# Reshaping a minibinder's interface with YfdD

Target, the UPF0223 protein YfdD from Bacilli: MKENYNYPLDLSWSTTEMTEVLSFFNQVEKFYESKVEKEVFLESYNAFKKIVPSKMQEKQLGRDFELSSGYSLYHAVKEVKASGKRFVSADKA

Starting design, a 65-residue minibinder: HNPKVSPVLKELIEILTNMLPSKIARLKSLIESGSKSKKTIADIAETKHDIKMAKEAIAELKANQ

Modelled complex:
Amino acid sequence: MKENYNYPLDLSWSTTEMTEVLSFFNQVEKFYESKVEKEVFLESYNAFKKIVPSKMQEKQLGRDFELSSGYSLYHAVKEVKASGKRFVSADKA
Amino acid sequence: HNPKVSPVLKELIEILTNMLPSKIARLKSLIESGSKSKKTIADIAETKHDIKMAKEAIAELKANQ
């Protein structure tokens, strides 16, 4: 049982799609909790975007995930895209 | 030796499995309310659908483990 928060998964997605979306949420968690490899993170984000192509739906999922986890999808994606490093984390100040 | 996808599949099964008691309790509450409003009827249908989809997803994921 997840003690801290729930993932905003859509039950209309296939099991493959749910797995890919969860993989992207896990990448965002790693960005905040440790570090991610830029290429791997962006590949998971691209897979997520194919499943959730609507910007409105993406923003809603991001809001729901941030409410439960405290982690911003938008900030994570923005920082990883902007970074010139192979490994990126939120603790870069 | 499990591929890298197996831990995510296990996590997803746990998430869906833990979701079911809440959905079932909500369905029971909606039915016991006795309301026949359009919103309540729609909420009952949606909750039944969610339970069905979650059960089917769990079964499919377990078959793939």
């Amino acid at each position: 049982m997840k003690e801290n928060y729930n993932y905003p998964l859509d039950l209309s997605w296939s099991t493959t799609e749910m797995t890919e979306v969860l993989s992207f949420f896990n990448q965002v968690e790693k960005f905040y909790e440790s570090k991610v490899e830029k290429e791997v993170f962006l590949e998971s984000y691209n897979a997520f975007k194919k499943i959730v192509p609507s910007k409105m739906q993406e923003k809603q999922l991001g809001r729901d995930f941030e409410l439960s986890s405290g982690y911003s999808l938008y900030h994570a994606v923005k920082e990883v895209k902007a970074s010139g490093k192979r490994f990126v984390s939120a603790d870069k100040a | 030796h499990n591929p890298k996808v197996s831990p995510v599949l296990k996590e997803l099964i746990e998430i869906l499995t833990n979701m079911l008691p809440s959905k079932i309790a909500r369905l029971k509450s909606l039915i016991e309310s006795g309301s026949k409003s359009k919103k309540t009827i729609a909420d009952i249908a949606e909750t039944k659908h969610d339970i069905k989809m979650a059960k089917e997803a769990i079964a499919e994921l377990k078959a793939n483990q």

The site combines a helical stretch of the target, including T15, M18, T19 and L22, with a loop carrying Y7, L9 and L11. From the binder's first helix, V8, L9 and L12 rest against the target helix, E11 and I15 bridge helix and loop, and M19 meets target L11. From its second helix, D50 touches target L11, while E60 and L61 meet target T15.

All structures and binding outcomes here are computer predictions, and none is a measurement. Each trial applies several swaps to the incumbent, the best design so far, and swap positions always refer to the binder.

## The first helix and target Y7, T19 and L22

Trial 1 swaps L to F at position 9, E to G at position 11 and L to V at position 61. The variant is far inferior by the score and has no reliable pose. In the incumbent, E11 hydrogen-bonds to target Y7 and leans on target L22. Glycine has no side chain for either job and tends to loosen helices, which may contribute.

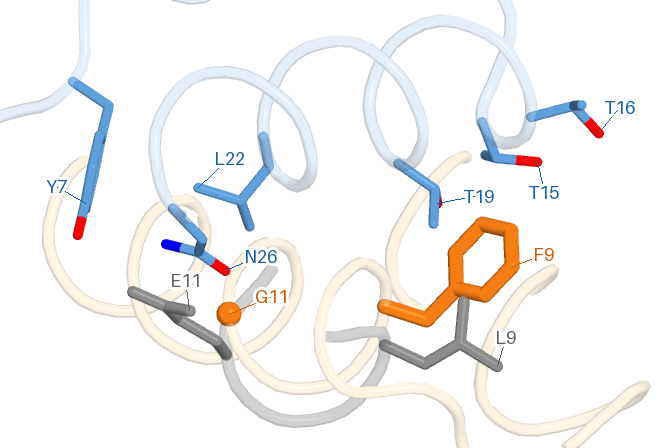
E to G at position 11 and L to F at position 9, with old side chains gray, new ones orange and target residues, including Y7, T19 and L22, blue. Dashes in these pictures mark polar contacts in a single prediction; the text follows the consensus of the predictions, so the two can differ.

Trial 2 changes L to Y at position 9, E to N at 11, M to D at 19 and E to A at 60. The calculation strongly disfavors it and cannot place it with confidence. Alanine cannot reproduce the hydrogen bond from E60 to target T15, asparagine may fall short of target Y7, and aspartate would put charge beside target L11.

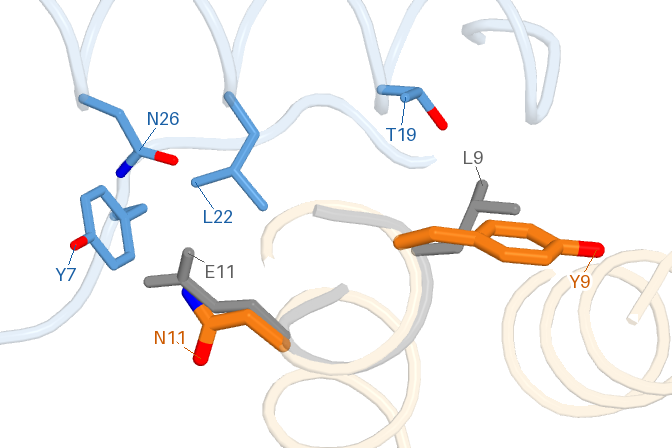
E to N at position 11 and L to Y at position 9, with target Y7, T19 and L22.

Trial 3 takes P to L at position 7, V to D at 8 and L to R at 9. These swaps are predicted to weaken binding greatly. The binder adopts a different pose, with backbone hydrogen bonds linking L7 to target Y7 and D8 to target N6. R9 hydrogen-bonds to target Y5 and Y7 and forms a salt bridge with target E29. These polar links apparently do not repay the lost packing of V8 and L9 against the target helix.

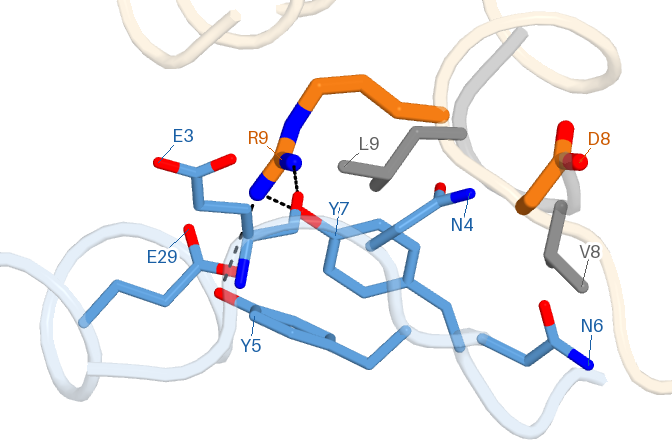
V to D at position 8 and L to R at position 9, with target Y5, N6, Y7 and E29.

Trial 4 swaps E to F at position 11, M to V at 19 and D to I at 50. A much weaker binder is expected, and no dependable pose emerges. Phenylalanine cannot keep the hydrogen bond to target Y7, and the two beta-branched side chains may fit poorly around target L11.

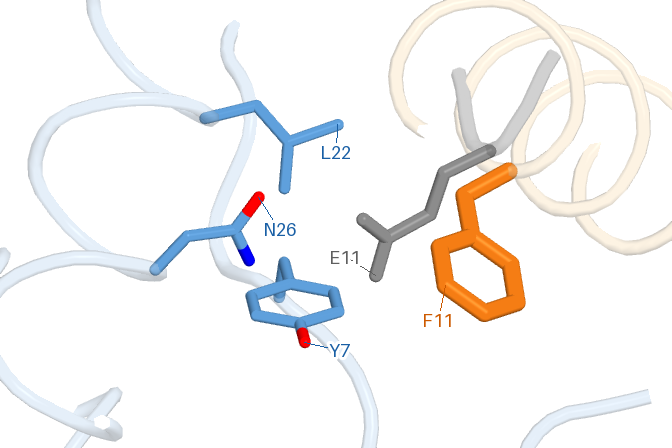
E to F at position 11, with target Y7, L22 and N26.

Trial 5 changes N to P at position 2, V to S at 8, S to A at 29 and I to K at 41. By the score, it is far inferior. Only position 8 is in steady contact, and there serine trades valine's packing against target T19 and L22 for a hydrogen bond to target S23. Losing nonpolar cover is a plausible cost, though the other swaps could affect the binder's fold.

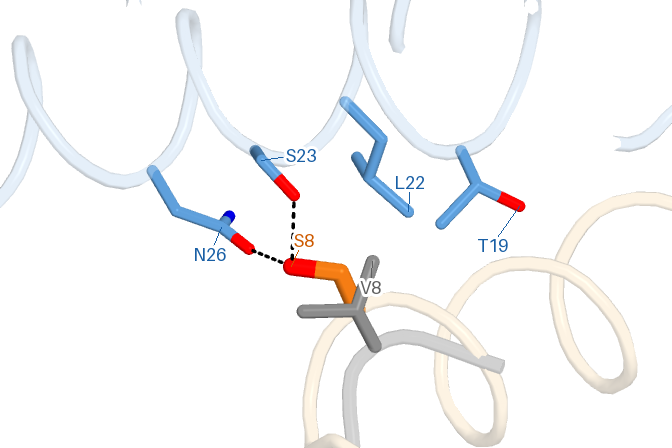
V to S at position 8, with target T19, L22 and S23.

Trial 6 takes E to S at position 11, M to K at 19 and E to N at 60. It is heavily disfavored by the calculation, and its placement is uncertain. Both glutamates, which hydrogen-bond to target Y7 and T15 in the incumbent, become shorter residues that may not reach. Lysine also brings charge to the nonpolar contact with target L11.

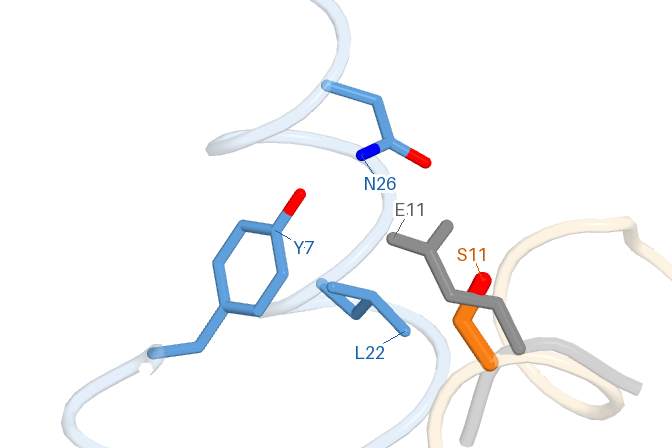
E to S at position 11, with target Y7, L22 and N26.

Trial 7 swaps E to K at position 11, L to D at 12 and A to G at 54. Predicted binding is much weaker, with no settled pose. L12 sits centrally against target M18, T19 and L22, where burying an aspartate would probably be costly. The charge reversal next door may add to the loss.

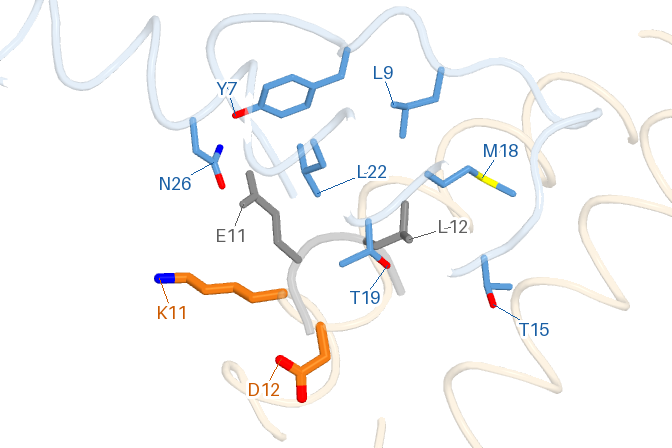
L to D at position 12 and E to K at position 11, with target Y7, M18, T19 and L22.

## Both helices and the surface from target L11 to L22

Trial 8 changes V to S at position 8, S to A at 29 and A to L at 54. The result is inferior by the score. The pose shifts, and S8 leaves target T19 and L22 for a backbone hydrogen bond with target N6. L54 rests on target T15, whereas alanine only grazes target L11. The added bulk and the loss of valine may together displace the binder.

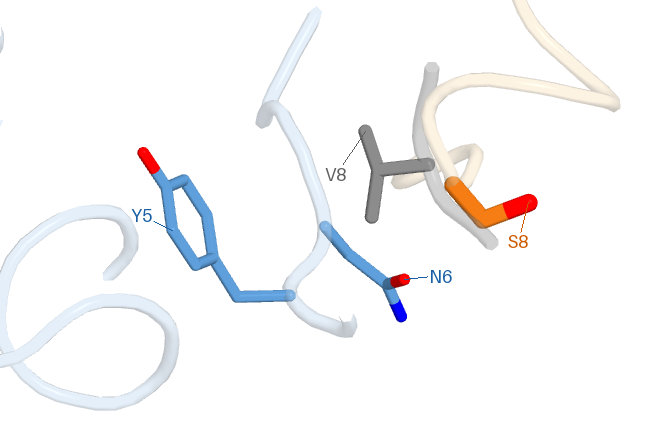
V to S at position 8, with target Y5 and N6.

Trial 9 takes I to L at position 15, D to L at 50 and A to L at 54. The calculation disfavors this by a wide margin and finds no trustworthy pose. I15 nestles among target Y7, L9 and L22, while D50 and A54 lie by target L11. All three replacements are hydrophobic, so shape may matter here as well as nonpolar character.

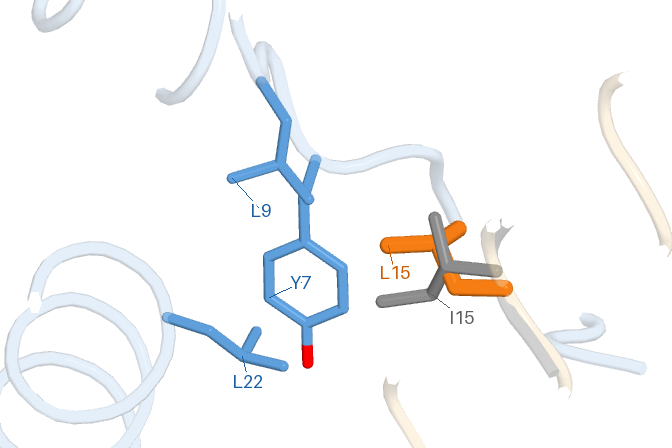
I to L at position 15, with target Y7, L9 and L22.

Trial 10 swaps H to N at position 1, V to L at 8, E to Q at 11 and M to N at 53. The set is predicted to strengthen binding, and all four swaps pass into the new incumbent. L8 keeps target T19 and L22 and extends to target S23. Q11, similar in length to glutamate, retains the hydrogen bond to target Y7 and the contact with target L22. Where methionine merely brushes target L11, N53 packs against it and hydrogen-bonds to its backbone. N1 makes no lasting contact. Wider packing and the new bond are likely contributors, but neither is tested alone.

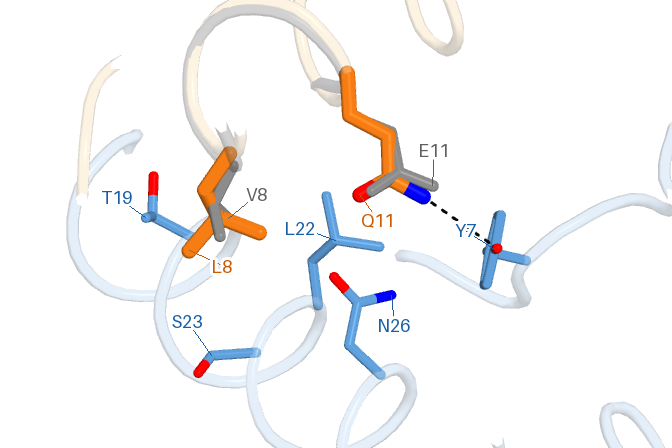
V to L at position 8 and E to Q at position 11, with target Y7, T19, L22 and S23.

Trial 11 changes D to Y at position 50, N to L at 53 and A to N at 57. This is expected to be a weaker binder than the new incumbent. Y50 and L53 still touch target L11, and the bond to its backbone passes from position 53 to N57, which also meets target T15 and M18. However, binder L16 loses target M18 and binder M19 loses target L11, suggesting that changes on the second helix can unseat the first.

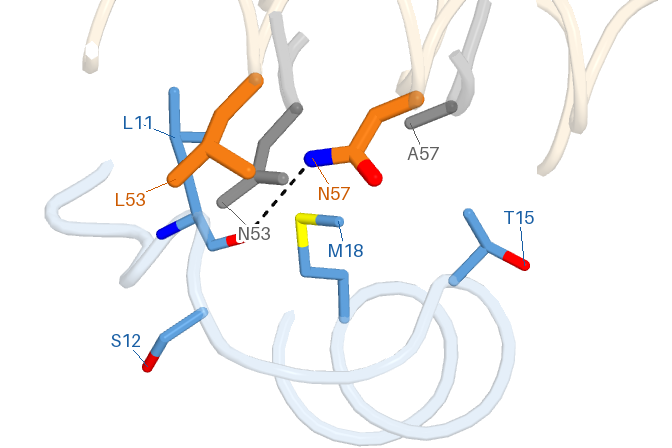
A to N at position 57 and N to L at position 53, with target L11, T15 and M18.

Trial 12 takes L to D at position 8, Q to D at 11 and I to F at 15. It is far inferior by the score, with no credible placement. All three original residues touch target L22. Two carboxylates probably suit that leucine poorly, and phenylalanine may crowd the space beside target Y7.

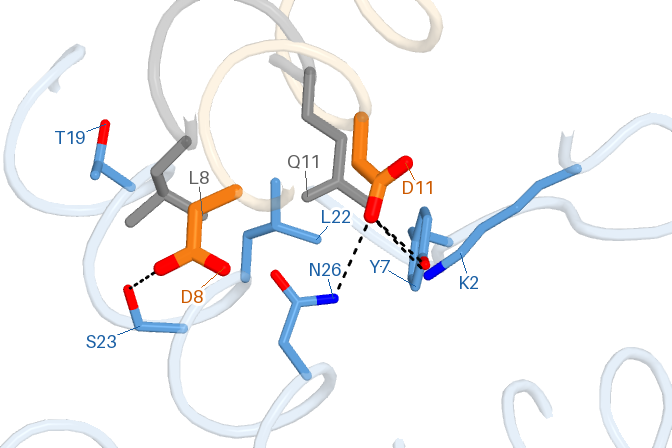
L to D at position 8 and Q to D at position 11, with target Y7, T19, L22 and S23.

Trial 13 swaps Q to V at position 11, L to F at 12 and N to Y at 53. Binding is predicted to weaken sharply, and the pose is unresolved. Valine's side chain cannot hydrogen-bond to target Y7. The rings may be too large for the places that L12 holds on the target helix and N53 holds beside target L11.

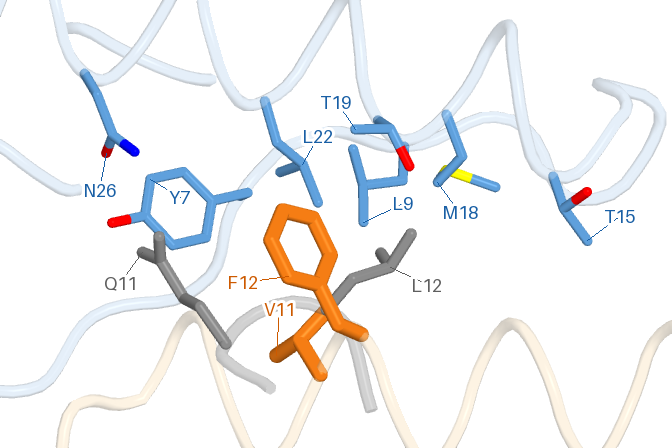
L to F at position 12 and Q to V at position 11, with target Y7, M18, T19 and L22.

## The rim and core around target T15, M18 and T19

Trial 14 changes L to I at position 9, P to A at 21 and K to A at 38. The calculation favors it, and the incumbent takes on all three swaps. I9 settles against target T19, which leucine only skims, and binder A54 now packs against target L11. Neither new alanine makes steady contact with the target. Removing a proline may regularize the first helix, so the gain cannot be assigned to isoleucine alone.

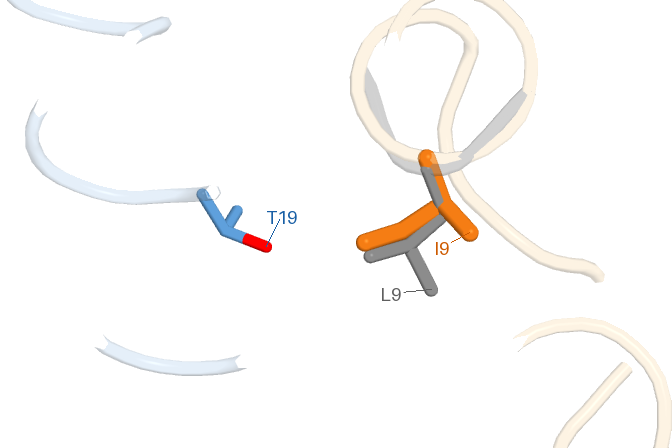
L to I at position 9, with target T19.

Trial 15 takes N to E at position 53, E to K at 60 and L to F at 61. The variant is expected to bind far more weakly and has no reliable pose. Glutamate lacks the hydrogen-bond donor that N53 may use at the backbone of target L11. The other swaps reverse a charge and add bulk where E60 and L61 meet target T15.

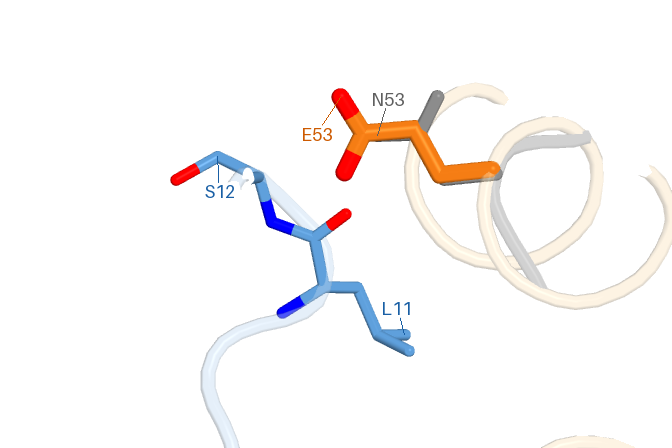
N to E at position 53, with target L11 and S12.

Trial 16 swaps L to V at position 12, I to E at 15 and M to I at 19. The calculation strongly disfavors it. V12 keeps target T19 and L22 but no longer reaches target M18. E15 gives up target L22 to lie along the loop, bonding to the backbone of target Y7. I19 hardly reaches target L9 and L11, and binder N53 and A54 both lose target L11. The nonpolar core appears to loosen across both helices.

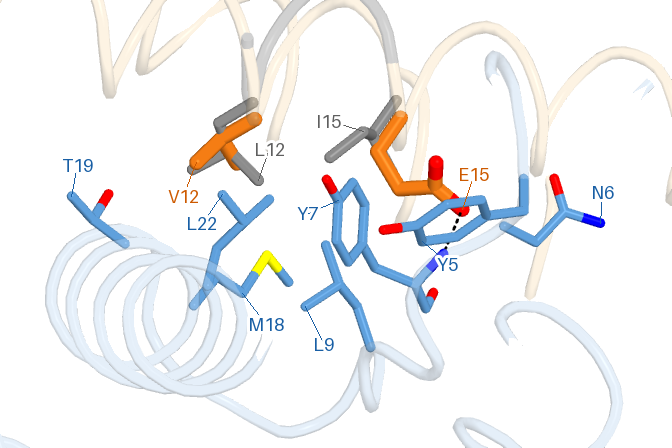
L to V at position 12 and I to E at position 15, with target Y7, M18, T19 and L22.

Trial 17 changes Q to N at position 11, L to R at 16, D to L at 50 and E to Y at 60. It is markedly inferior by the score and cannot be placed with confidence. Arginine would bring a long, charged side chain to the spot where L16 meets target M18. The hydrogen bonds to target Y7 and T15 are also at risk.

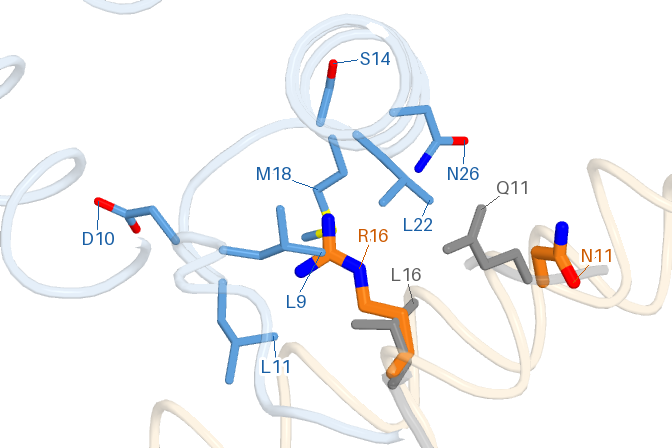
L to R at position 16 and Q to N at position 11, with target L9, L11, M18 and L22.

## The flanks at target S23 and L11

Trial 18 takes L to S at position 8, Q to D at 11 and N to M at 53. A large loss of binding is predicted, without a dependable pose. Serine offers little of leucine's cover over the target helix, aspartate may not reach target Y7, and methionine cannot replace asparagine's bond to the backbone of target L11.

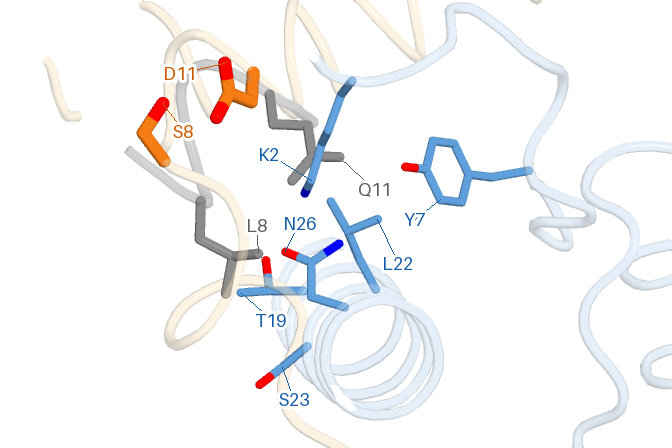
L to S at position 8 and Q to D at position 11, with target Y7, T19, L22 and S23.

Trial 19 swaps L to S at position 8, I to K at 41, N to M at 53 and A to L at 54. It is disfavored by the calculation. S8 exchanges packing for a hydrogen bond to target S23, and K41 makes no steady contact. M53 and L54 touch target L11, but the bond to its backbone is gone, as is its contact with binder M19. The loss is milder than in trial 18, which shares S8 and M53. Keeping Q11 may be why, although the variants also differ at positions 41 and 54.

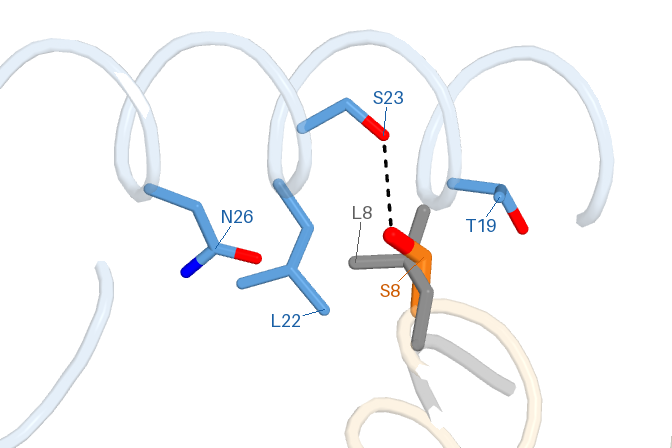
L to S at position 8, with target T19, L22 and S23.

## The whole interface

The best design is the incumbent from trial 14, which combines that trial's swaps with those of trial 10. It is far superior to the start by the score, and its interface is predicted with confidence.

Final design: NNPKVSPLIKQLIEILTNMLASKIARLKSLIESGSKSAKTIADIAETKHDIKNAKEAIAELKANQ

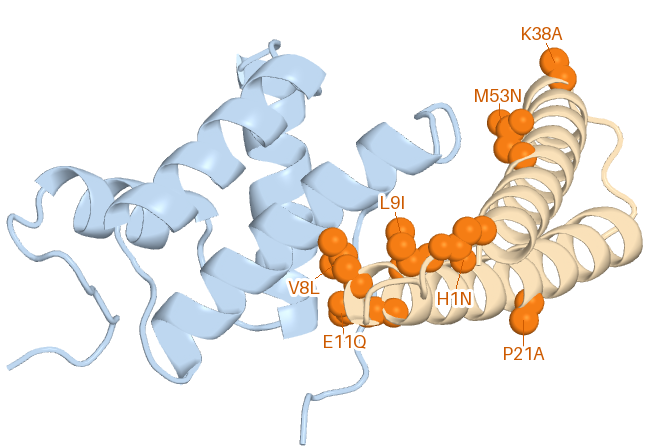
The final complex, with the target pale blue, the binder pale orange and side chains that differ from the start as orange spheres.

The predictions favor a nonpolar face on the binder's first helix. L8, I9, L12 and L16 cover the target helix around M18, T19 and L22, while I15 bridges target Y7 and L22, and binder M19 reaches target L9 and L11. On the second helix, D50 and a small A54 sit against target L11, and L61 meets target T15.

Around this core, the predictions favor polar side chains of suitable reach: glutamine or glutamate at position 11 for target Y7, asparagine at 53 for the backbone of target L11, and glutamate at 60 for target T15. Every variant with another residue at position 11 lacks a reliable pose.

Because the swaps come in groups, each positional preference is an inference. On that footing, the calculations argue against serine or aspartate at position 8, charge at 12, 15, 16 or 19, aromatic replacements at the contact positions tried, and new hydrogen bonds gained at the expense of nonpolar packing.